# Reading the RipA-binder interface, one mutation at a time

The surface covered here is built entirely from loops. It offers several prolines and a glycine, a phenylalanine and a tyrosine, a histidine, and a scattering of acidic side chains with one arginine nearby. The target is the HTH-type transcriptional regulator RipA, a bacterial protein, and the binder is an 80-residue helical minibinder. Everything below, structures and binding effects alike, is computed; nothing was measured.

Target sequence: MFGKSEDRADYQETPGPMAAMARDLPDGHVIPAHEHRRAQLIYGTSGAIVVTTPDGSWVVPRHRAVWVPRGVRHAMRTCGAVTLRTLYIDQDARIGLPVRCTVIAVSALLKELIEAATRVPVHYDPFGRDGKVMSLLLDELRPSAVPALHLPMPDDPDLAQICEEIVKAPHENRTLDEWAARCYLSRRTLARRFRDATGYSLGKWRQQALLLAAVQMLAEGRSVSTIAAELGYDSPSAFTAMFTRALGVPPSRYFQN

Starting binder sequence: MEEEIKKLFKAIARAFNKTYDPEDEEFQMLARYAKWYARNPDSGMKNDKALESFLKRAEEFFEKNPELRKLVEEALRELA

A model of the two together, with the target as the first chain:
């Protein structure tokens, strides 16, 4: 360990435009909701991190990072043991830094720059080697073209209740008609409101919730066959096809280098 | 570190605050550090390598930008 603080408060007010912190976190670790003036880049070299904001949740596997802009309230939870490598960055450190939560692609170069940045002192020399590392890191921050697993949460309390029930028991496959009846709405009205509020159909949203549950079970070391059965798939092959189509990699490789 | 260094930090920060070049990356970094040291003079004194690099680079920048050097000198006279 470089000997730097693991307290995020020590990274909010530093001379340069950014500072990096490293923490090793066990499976199931929770960092409660908080906010701060600096934007945060959240990256783990192992496991996955679920980042939760009022607008929804993101699952951040290796090879991806999540950008949380200044002032956005957020919580984090680990799926599997996580080697957290995070940066606190002034929102004005570079023109064009994202103003909404977004997924950042982590190239091989960016990965190594993030690792190097965690060894840079918070009072680094901006014109030496450490300054060049930090400057190049900023230049490498680019939105990912590949969609991350995102689970947007609606503001409407009735719709939020549907989302919460799906997350709690994603294997239960209620029809749109069944949900509409419970909300005293027509099917058409529910579908329209849900899509307006989340950007997804209810079926697509449920699929995202299934994928989140699957990622959590994979992080726990559960077999693909067990996950498929618990999520209601007829076979491991059916689950694998769904997972691979949605996330671009098979379940067996999701946490692999 | 002495009161003279603290006055220098303030003078440099003032000079950068009065200038017009927001597109120069070196300018932006020097201005950021100058403002930090002016608000946190004890931090600068604790980090000798970073302070030395800042002062060296700032002087090189002032040599290329004599209007900035003039503003630093004016600010130092006002702070005396």
């Amino acid at each position: 360990m470089f000997g730097k603080s693991e307290d995020r408060a020590d990274y909010q007010e530093t001379p340069g435009p950014m500072a990096a912190m490293a923490r090793d976190l066990p499976d199931g670790h929770v960092i409660p909701a908080h906010e701060h003036r600096r934007a945060q880049l959240i990256y783990g070299t192992s496991g996955a991190i679920v980042v939760t904001t009022p607008d929804g949740s993101w699952v951040v596997p290796r090879h991806r990072a999540v950008w949380v802009p200044r002032g956005v309230r957020h919580a984090m939870r680990t799926c599997g043991a996580v080697t957290l490598r995070t940066l606190y960055i002034d929102q004005d450190a570079r023109i064009g830094l994202p103003v909404r939560c977004t997924v950042i692609a982590v190239s091989a170069l960016l990965k190594e720059l993030i690792e190097a940045a965690t060894r840079v002192p918070v009072h680094y020399d901006p014109f030496g080697r450490d300054g060049k590392v930090m400057s190049l890191l900023l230049d490498e921050l680019r939105p990912s073209a590949v969609p991350a697993l995102h689970l947007p949460m609606p503001d409407d309390p009735d719709l939020a209740q549907i989302c919460e029930e799906i997350v709690k028991a994603p294997h239960e496959n209620r029809t749109l008609d069944e949900w509409a009846a419970r909300c005293y709405l027509s099917r058409r009205t529910l579908a329209r409101r849900f899509r307006d509020a989340t950007g997804y159909s209810l079926g697509k949203w449920r699929q995202q919730a299934l994928l989140l549950a699957a990622v959590q079970m994979l992080a726990e070391g559960r077999s693909v066959s067990t996950i498929a059965a618990e999520l209601g798939y007829d076979s491991p092959s059916a689950f694998t096809a769904m997972f691979t189509r949605a996330l671009g990699v098979p379940p067996s490789r999701y946490f692999q280098n | 570190m002495e009161e003279e260094i603290k006055k220098l930090f303030k003078a440099i920060a003032r000079a950068f605050n009065k200038t017009y070049d927001p597109e120069d990356e070196e300018f932006q970094m020097l201005a950021r550090y100058a403002k930090w040291y002016a608000r946190n003079p004890d931090s600068g004194m604790k980090n000798d390598k970073a302070l030395e690099s800042f002062l060296k680079r700032a002087e090189e920048f002032f040599e290329k930008n004599p209007e900035l050097r003039k503003l630093v000198e004016e600010a130092l006279r006002e702070l005396a």

On the target, the relevant stretches are Glu13 to Pro17, Arg38, Asp90, Asp92, Ile95, and His123 to Phe127. In the starting model, helix 2 of the binder did most of the work. Its Met29, Leu30, Arg32, Tyr33 and Trp36 lay across the proline-rich loop and the Phe127 region, while Arg32 also paired with Asp90 and Asp92. Asn47, in a loop, sat against His123. From helix 4, Ser53 hydrogen-bonded to Asp125 and Arg57 rested on Phe127.

Each mutant is compared with the reference, meaning the best design so far. A mutation is kept only if the mutant is predicted to beat it.

## 1. Isoleucine in place of Ser53

With isoleucine in place of Ser53, the overall complex seems more loosely bound in the prediction, so the reference kept its serine. Ser53 sits on helix 4 of the binder, where it hydrogen-bonded to the target's Asp125. Isoleucine still touched Asp125 but could only pack against it. Elsewhere, the binder's Trp36 gained contact with His123 and its Arg57 formed a salt bridge with Asp125, yet neither made up the difference. A likely reason is that a greasy side chain is a poor partner for a charged aspartate.

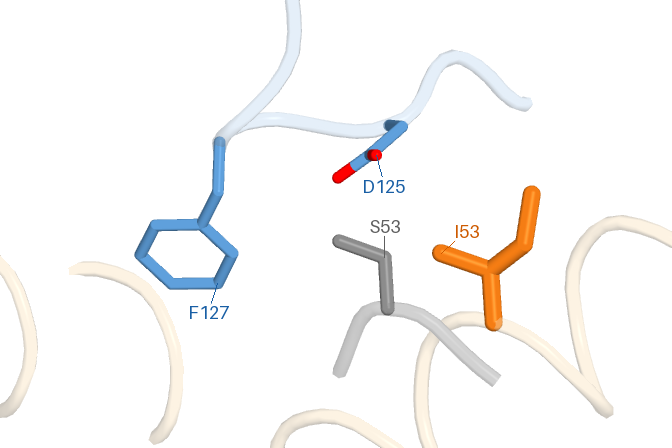
Close-up of isoleucine in place of Ser53, with the old side chain in gray, the new one in orange, and target residues Asp125 and Phe127 in blue. Dashes in these pictures mark polar contacts in a single prediction; the text goes by what most predictions agree on, which may be fewer bonds.

## 2. Glutamine in place of Ser53

Scoring glutamine in place of Ser53 suggests essentially unchanged binding to the target, and the reference stayed as it was. The serine's hydrogen bond to Asp125 was gone, and glutamine made only marginal contact with that residue. Around it, the binder's Arg57 picked up a salt bridge with Asp125, while Trp36 reached His123 but let go of Glu13. These gains and losses may roughly cancel. Glutamine is also polar, which could explain why it was tolerated better than isoleucine.

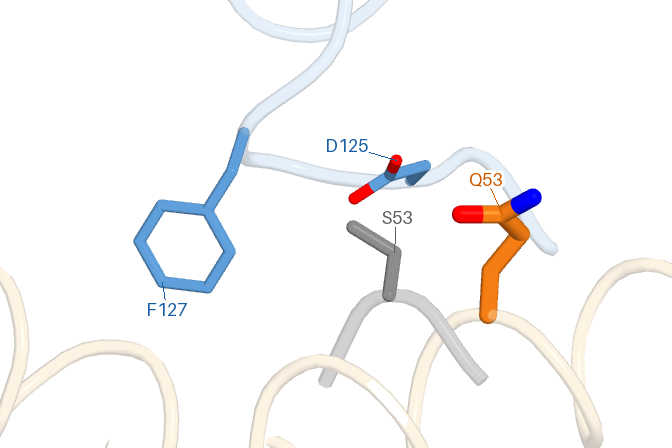
Close-up of glutamine in place of Ser53, with target residues Asp125 and Phe127.

## 3. Arginine in place of Tyr33

The mutant with arginine in place of Tyr33 was built from the same reference. Toward the target, it is predicted to be much the weaker binder, and it was dropped. Tyr33 is in helix 2, in the middle of the interface. It packed on the target's Pro15, Gly16 and Pro126, and its side chain hydrogen-bonded to the backbone of Tyr124. With arginine, the model gave no binding arrangement that could be trusted, so there are no new contacts to read. The probable cost is the aromatic ring, which suits a surface rich in proline.

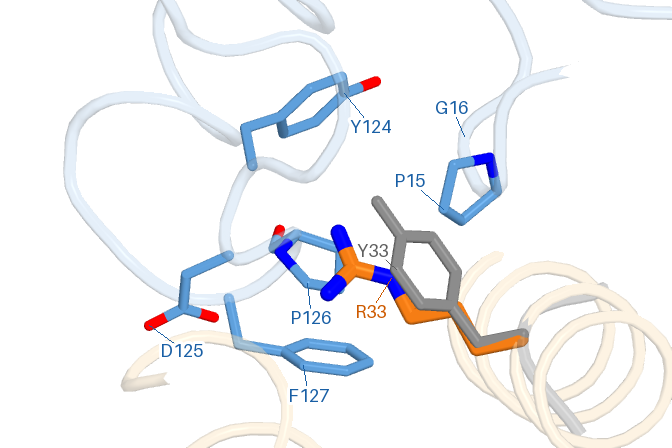
Close-up of arginine in place of Tyr33, laid onto the earlier design's pose, with target residues Pro15, Gly16, Tyr124, Asp125, Pro126 and Phe127.

## 4. Aspartate in place of Trp36

With aspartate in place of Trp36, the overall complex seems far more loosely bound by prediction, and the tryptophan stayed. Trp36 lies one helical turn beyond Tyr33 and covered the target's Glu13, Thr14 and Pro15. The aspartate mutant had no reliable predicted pose. Two things plausibly hurt: a large aromatic surface was lost, and a negative charge was placed where the target already has Glu13.

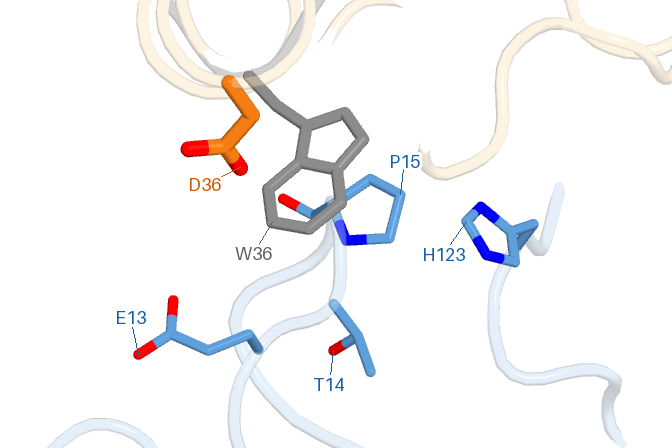
Close-up of aspartate in place of Trp36, laid onto the earlier design's pose, with target residues Glu13, Thr14, Pro15 and His123.

## 5. Asparagine in place of Arg57

Scoring asparagine in place of Arg57 suggests better binding to the target, so this mutation was carried forward into the reference. Residue 57 is on helix 4 of the binder. Arginine packed on the target's Phe127 there, and asparagine did the same, so the list of contacts does not account for the predicted gain. One possibility is that a smaller, uncharged side chain is more at ease beside an aromatic ring than a full positive charge with no acidic partner.

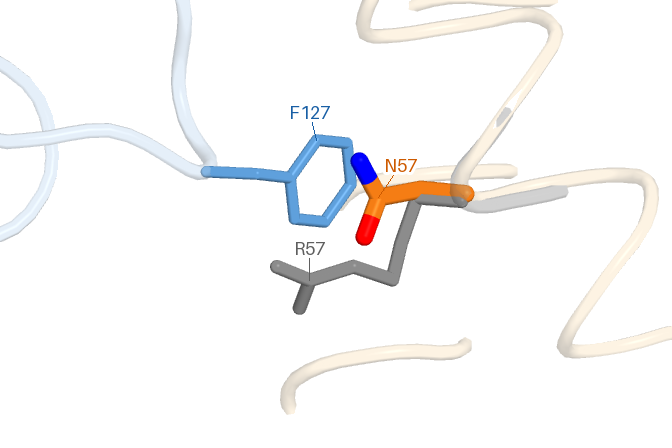
Close-up of asparagine in place of Arg57, with target residue Phe127.

## 6. Asparagine in place of Tyr33

The mutant with asparagine in place of Tyr33 was built from the updated reference, which now carried Asn57. Toward the target, it is predicted to be much the weaker binder, so Tyr33 remained. As before, the tyrosine packed on Pro15, Gly16 and Pro126 and hydrogen-bonded to the backbone of Tyr124. The asparagine mutant gave no dependable pose. Asparagine is polar but small and has no ring, so polarity alone does not seem to replace what tyrosine supplies.

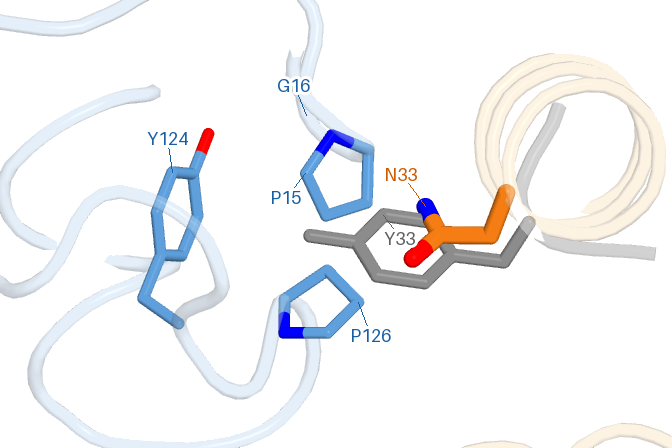
Close-up of asparagine in place of Tyr33, with target residues Pro15, Gly16, Tyr124 and Pro126.

## 7. Tyrosine in place of Asn40

With tyrosine in place of Asn40, the overall complex seems more tightly bound in the prediction, and the mutation joined the reference. Asn40 sits in the loop after helix 2 and had no steady contact with the target. Tyrosine hydrogen-bonded to the target's Glu13. The change came with a loss, since the binder's Ser43 gave up a hydrogen bond to His123. The new polar contact with an acidic residue probably outweighed it.

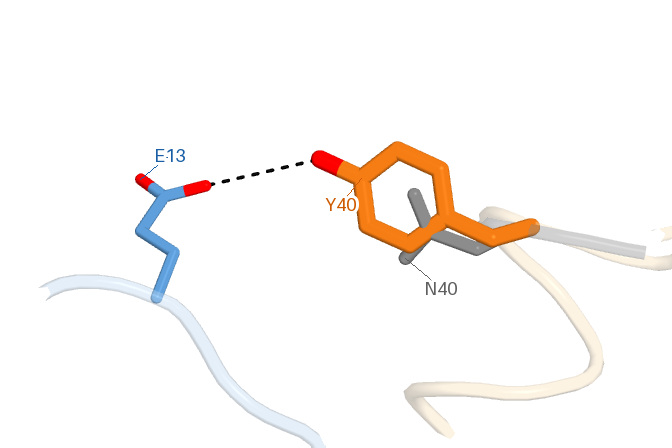
Close-up of tyrosine in place of Asn40, with target residue Glu13.

## 8. Histidine in place of Asn47

Scoring histidine in place of Asn47 suggests poorer binding to the target, and the reference kept asparagine. In that reference, Asn47 packed on the target's His123 and its side chain hydrogen-bonded to the His123 backbone. Histidine kept the packing but not the hydrogen bond. Two neighbors in the binder also lost contacts: Lys46 with His123, and Ala50 with Asp125. The lost hydrogen bond and the thinner surroundings together offer a reasonable explanation.

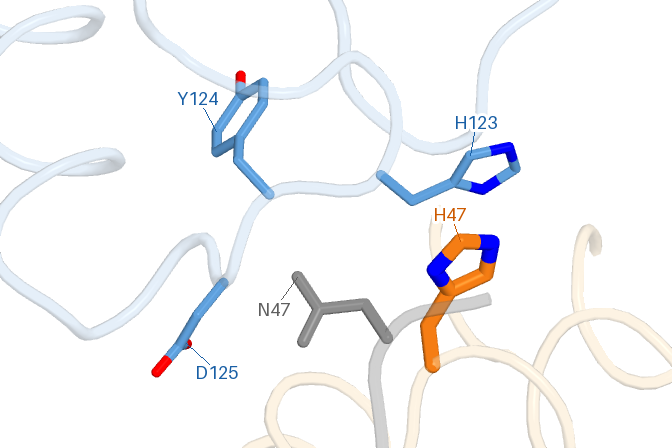
Close-up of histidine in place of Asn47, with target residues His123, Tyr124 and Asp125.

## 9. Arginine in place of Ser53

The mutant with arginine in place of Ser53 was built from the reference carrying Asn57 and Tyr40. Toward the target, it is predicted to be much the weaker binder, and serine was retained. On charge alone, arginine might look attractive opposite Asp125, the residue Ser53 hydrogen-bonded to. No credible pose came out of the model, however, so the contacts cannot explain the result. All that can be said is that opposite charge was not enough at this position.

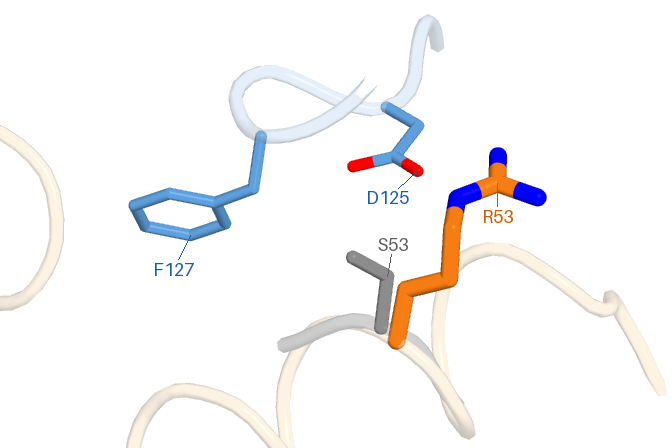
Close-up of arginine in place of Ser53, laid onto the earlier design's pose, with target residues Asp125 and Phe127.

## 10. Phenylalanine in place of Arg32

With phenylalanine in place of Arg32, the overall complex seems far more loosely bound by prediction, and arginine stayed in the reference. Arg32, on helix 2, packed on the target's Gly16 and Pro17 and formed salt bridges with Asp90 and Asp92, despite lying close to the like-charged Arg38. The mutant had no well-defined pose. Phenylalanine cannot pair with the two aspartates, which is the most likely reason for the predicted collapse.

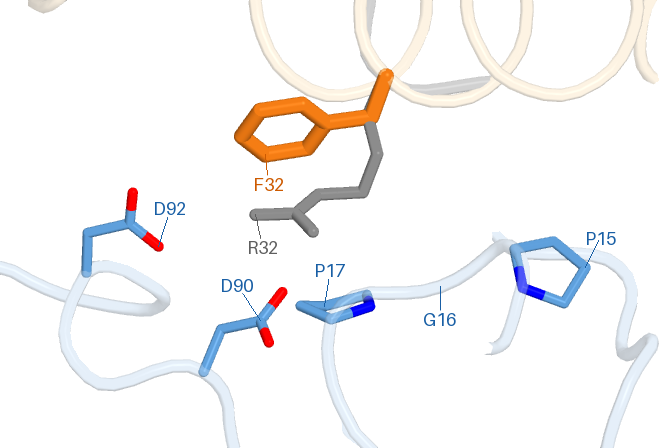
Close-up of phenylalanine in place of Arg32, laid onto the earlier design's pose, with target residues Pro15, Gly16, Pro17, Asp90 and Asp92.

## 11. Arginine in place of Glu25

Scoring arginine in place of Glu25 suggests roughly unchanged binding to the target, so the mutation was not kept. Glu25 is on helix 2 and had no steady target contact. Arginine formed a hydrogen bond to the target's Ser135 and a salt bridge with Asp139, both away from the main interface. Extra contacts did not bring a predicted gain, perhaps because polar groups also give up their contacts with water when they pair.

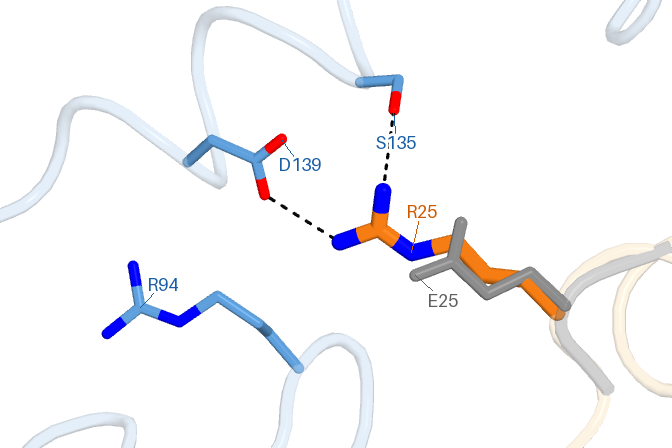
Close-up of arginine in place of Glu25, with target residues Arg94, Ser135 and Asp139.

## 12. Glutamate in place of Asp42, with histidine in place of Asn47

The double mutant with glutamate in place of Asp42 and histidine in place of Asn47 was built from the same reference. Toward the target, it is predicted to be much the weaker binder, and neither mutation was kept. Asp42, on helix 3, had no steady target contact, while Asn47 held His123 as described above. No trustworthy pose emerged for the pair. Histidine at 47 alone was also predicted to be worse, though less severely. Glutamate at 42 was never tried alone, so its share remains unclear.

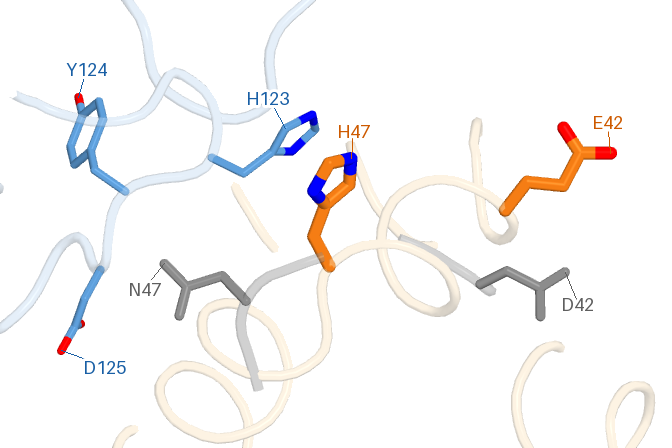
Close-up of histidine in place of Asn47 and glutamate in place of Asp42, with target residues His123, Tyr124 and Asp125.

## 13. Tyrosine in place of Leu76

With tyrosine in place of Leu76, the overall complex seems about as tightly bound in the prediction, and leucine stayed. Residue 76 lies on helix 5 of the binder and had no steady contact with the target before or after the mutation. An aromatic side chain has little to offer where there is no target surface to meet.

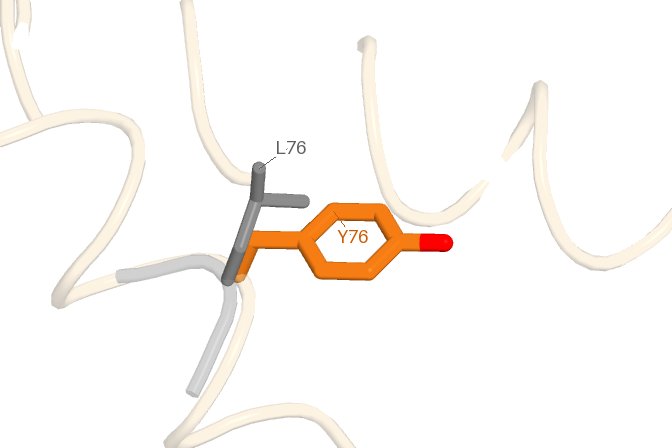
Close-up of tyrosine in place of Leu76, where no target residue is close enough to be drawn.

## 14. Glutamine in place of Glu26

Scoring glutamine in place of Glu26 suggests nearly unchanged binding to the target, and the reference was left alone. Glu26, on helix 2, only grazed the target's Phe127, and glutamine did likewise. The swap removes a negative charge at nearly constant size, so charge appears to matter little at this edge of the interface.

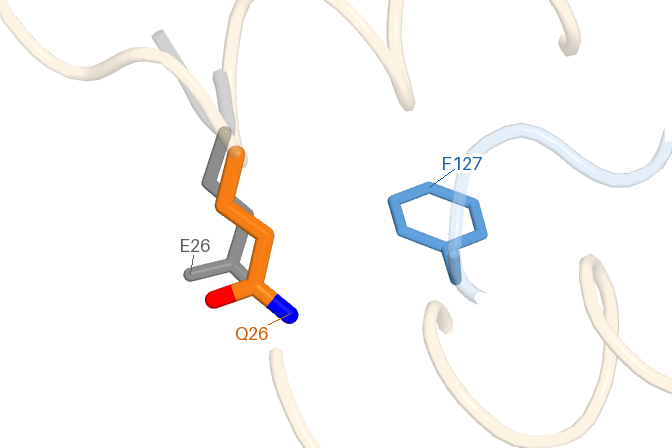
Close-up of glutamine in place of Glu26, with target residue Phe127.

## 15. Histidine in place of Asn47, with valine in place of Ala50

The double mutant with histidine in place of Asn47 and valine in place of Ala50 was built from the same reference. Toward the target, it is predicted to be the stronger binder, and both mutations were carried forward. His47 packed on the target's His123 and hydrogen-bonded to it. Val50, on helix 4, touched His123, Tyr124 and Asp125, where alanine had reached only Asp125. The binder's Tyr37 also gained packing and a hydrogen bond with His123, while Trp36 and Lys46 lost contact with it. Since histidine alone was predicted to be worse, valine seems to matter in this pairing, probably through its larger nonpolar surface. Valine without histidine was not tested.

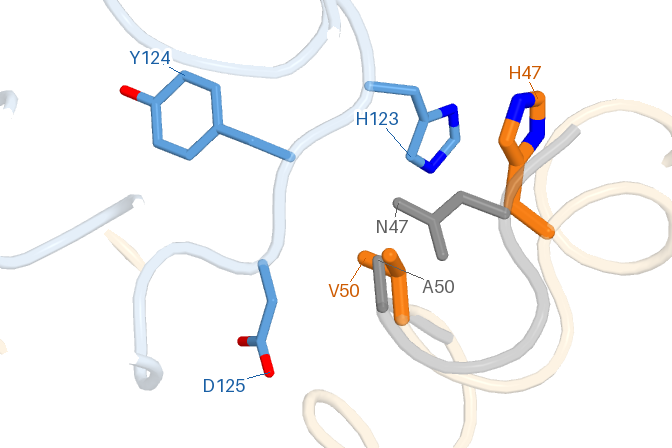
Close-up of histidine in place of Asn47 and valine in place of Ala50, with target residues His123, Tyr124 and Asp125.

## 16. Aspartate in place of Asn57

With aspartate in place of Asn57, the overall complex seems far more loosely bound by prediction, so asparagine stayed. Asn57 had packed on the target's Phe127, and the aspartate mutant had no pose worth relying on. The two side chains are nearly the same size, which points to the added negative charge as the likely problem.

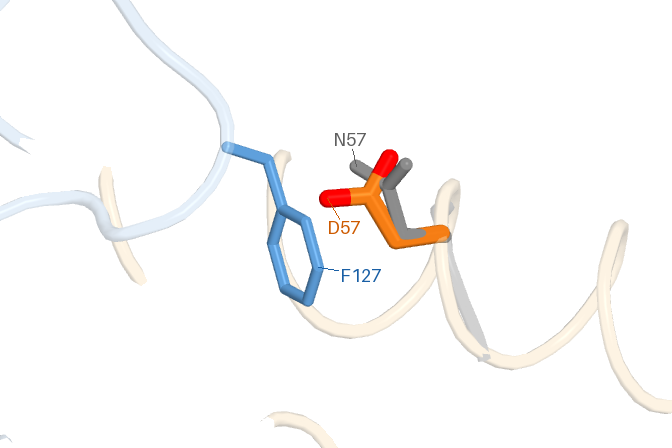
Close-up of aspartate in place of Asn57, laid onto the earlier design's pose, with target residue Phe127.

## Where the reference ended up

The best design overall was the double mutant with His47 and Val50, which also carried Tyr40 and Asn57 from earlier steps. It is predicted to bind far better than the starting design, with a confidently modelled interface.

Final binder sequence: MEEEIKKLFKAIARAFNKTYDPEDEEFQMLARYAKWYARYPDSGMKHDKVLESFLKNAEEFFEKNPELRKLVEEALRELA

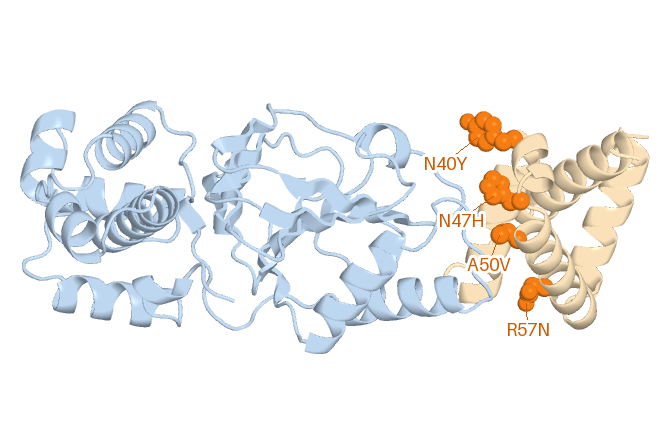
The whole final complex, with the target in pale blue, the binder in pale orange, and the side chains that differ from the start as orange spheres.

## What this target wants from a binder

The predictions favor a helix that brings aromatic side chains to the proline-rich loop. Tyr33 and Trp36 carry that contact, and every replacement tried at either position was predicted to be far worse. Beside them, Arg32 should keep its positive charge for Asp90 and Asp92; an uncharged aromatic did not substitute for it.

Near Glu13, the predictions favor a side chain that can hydrogen-bond, as Tyr40 does, and Trp36's result argues against adding negative charge there. Around His123, His47 and Val50 are best treated as a unit: histidine alone was predicted to be worse, and valine alone remains an open question.

On helix 4, a small polar residue such as Ser53 suits Asp125. Glutamine was about as good, isoleucine worse and arginine far worse, so neither a greasy side chain nor a positive charge is favored. Next to Phe127, position 57 favors neutral asparagine over either charge, with aspartate the one to avoid most.

Finally, contacts at the margins promise little. Changes at positions 25, 26 and 76 left predicted binding about where it was, even when new polar contacts appeared.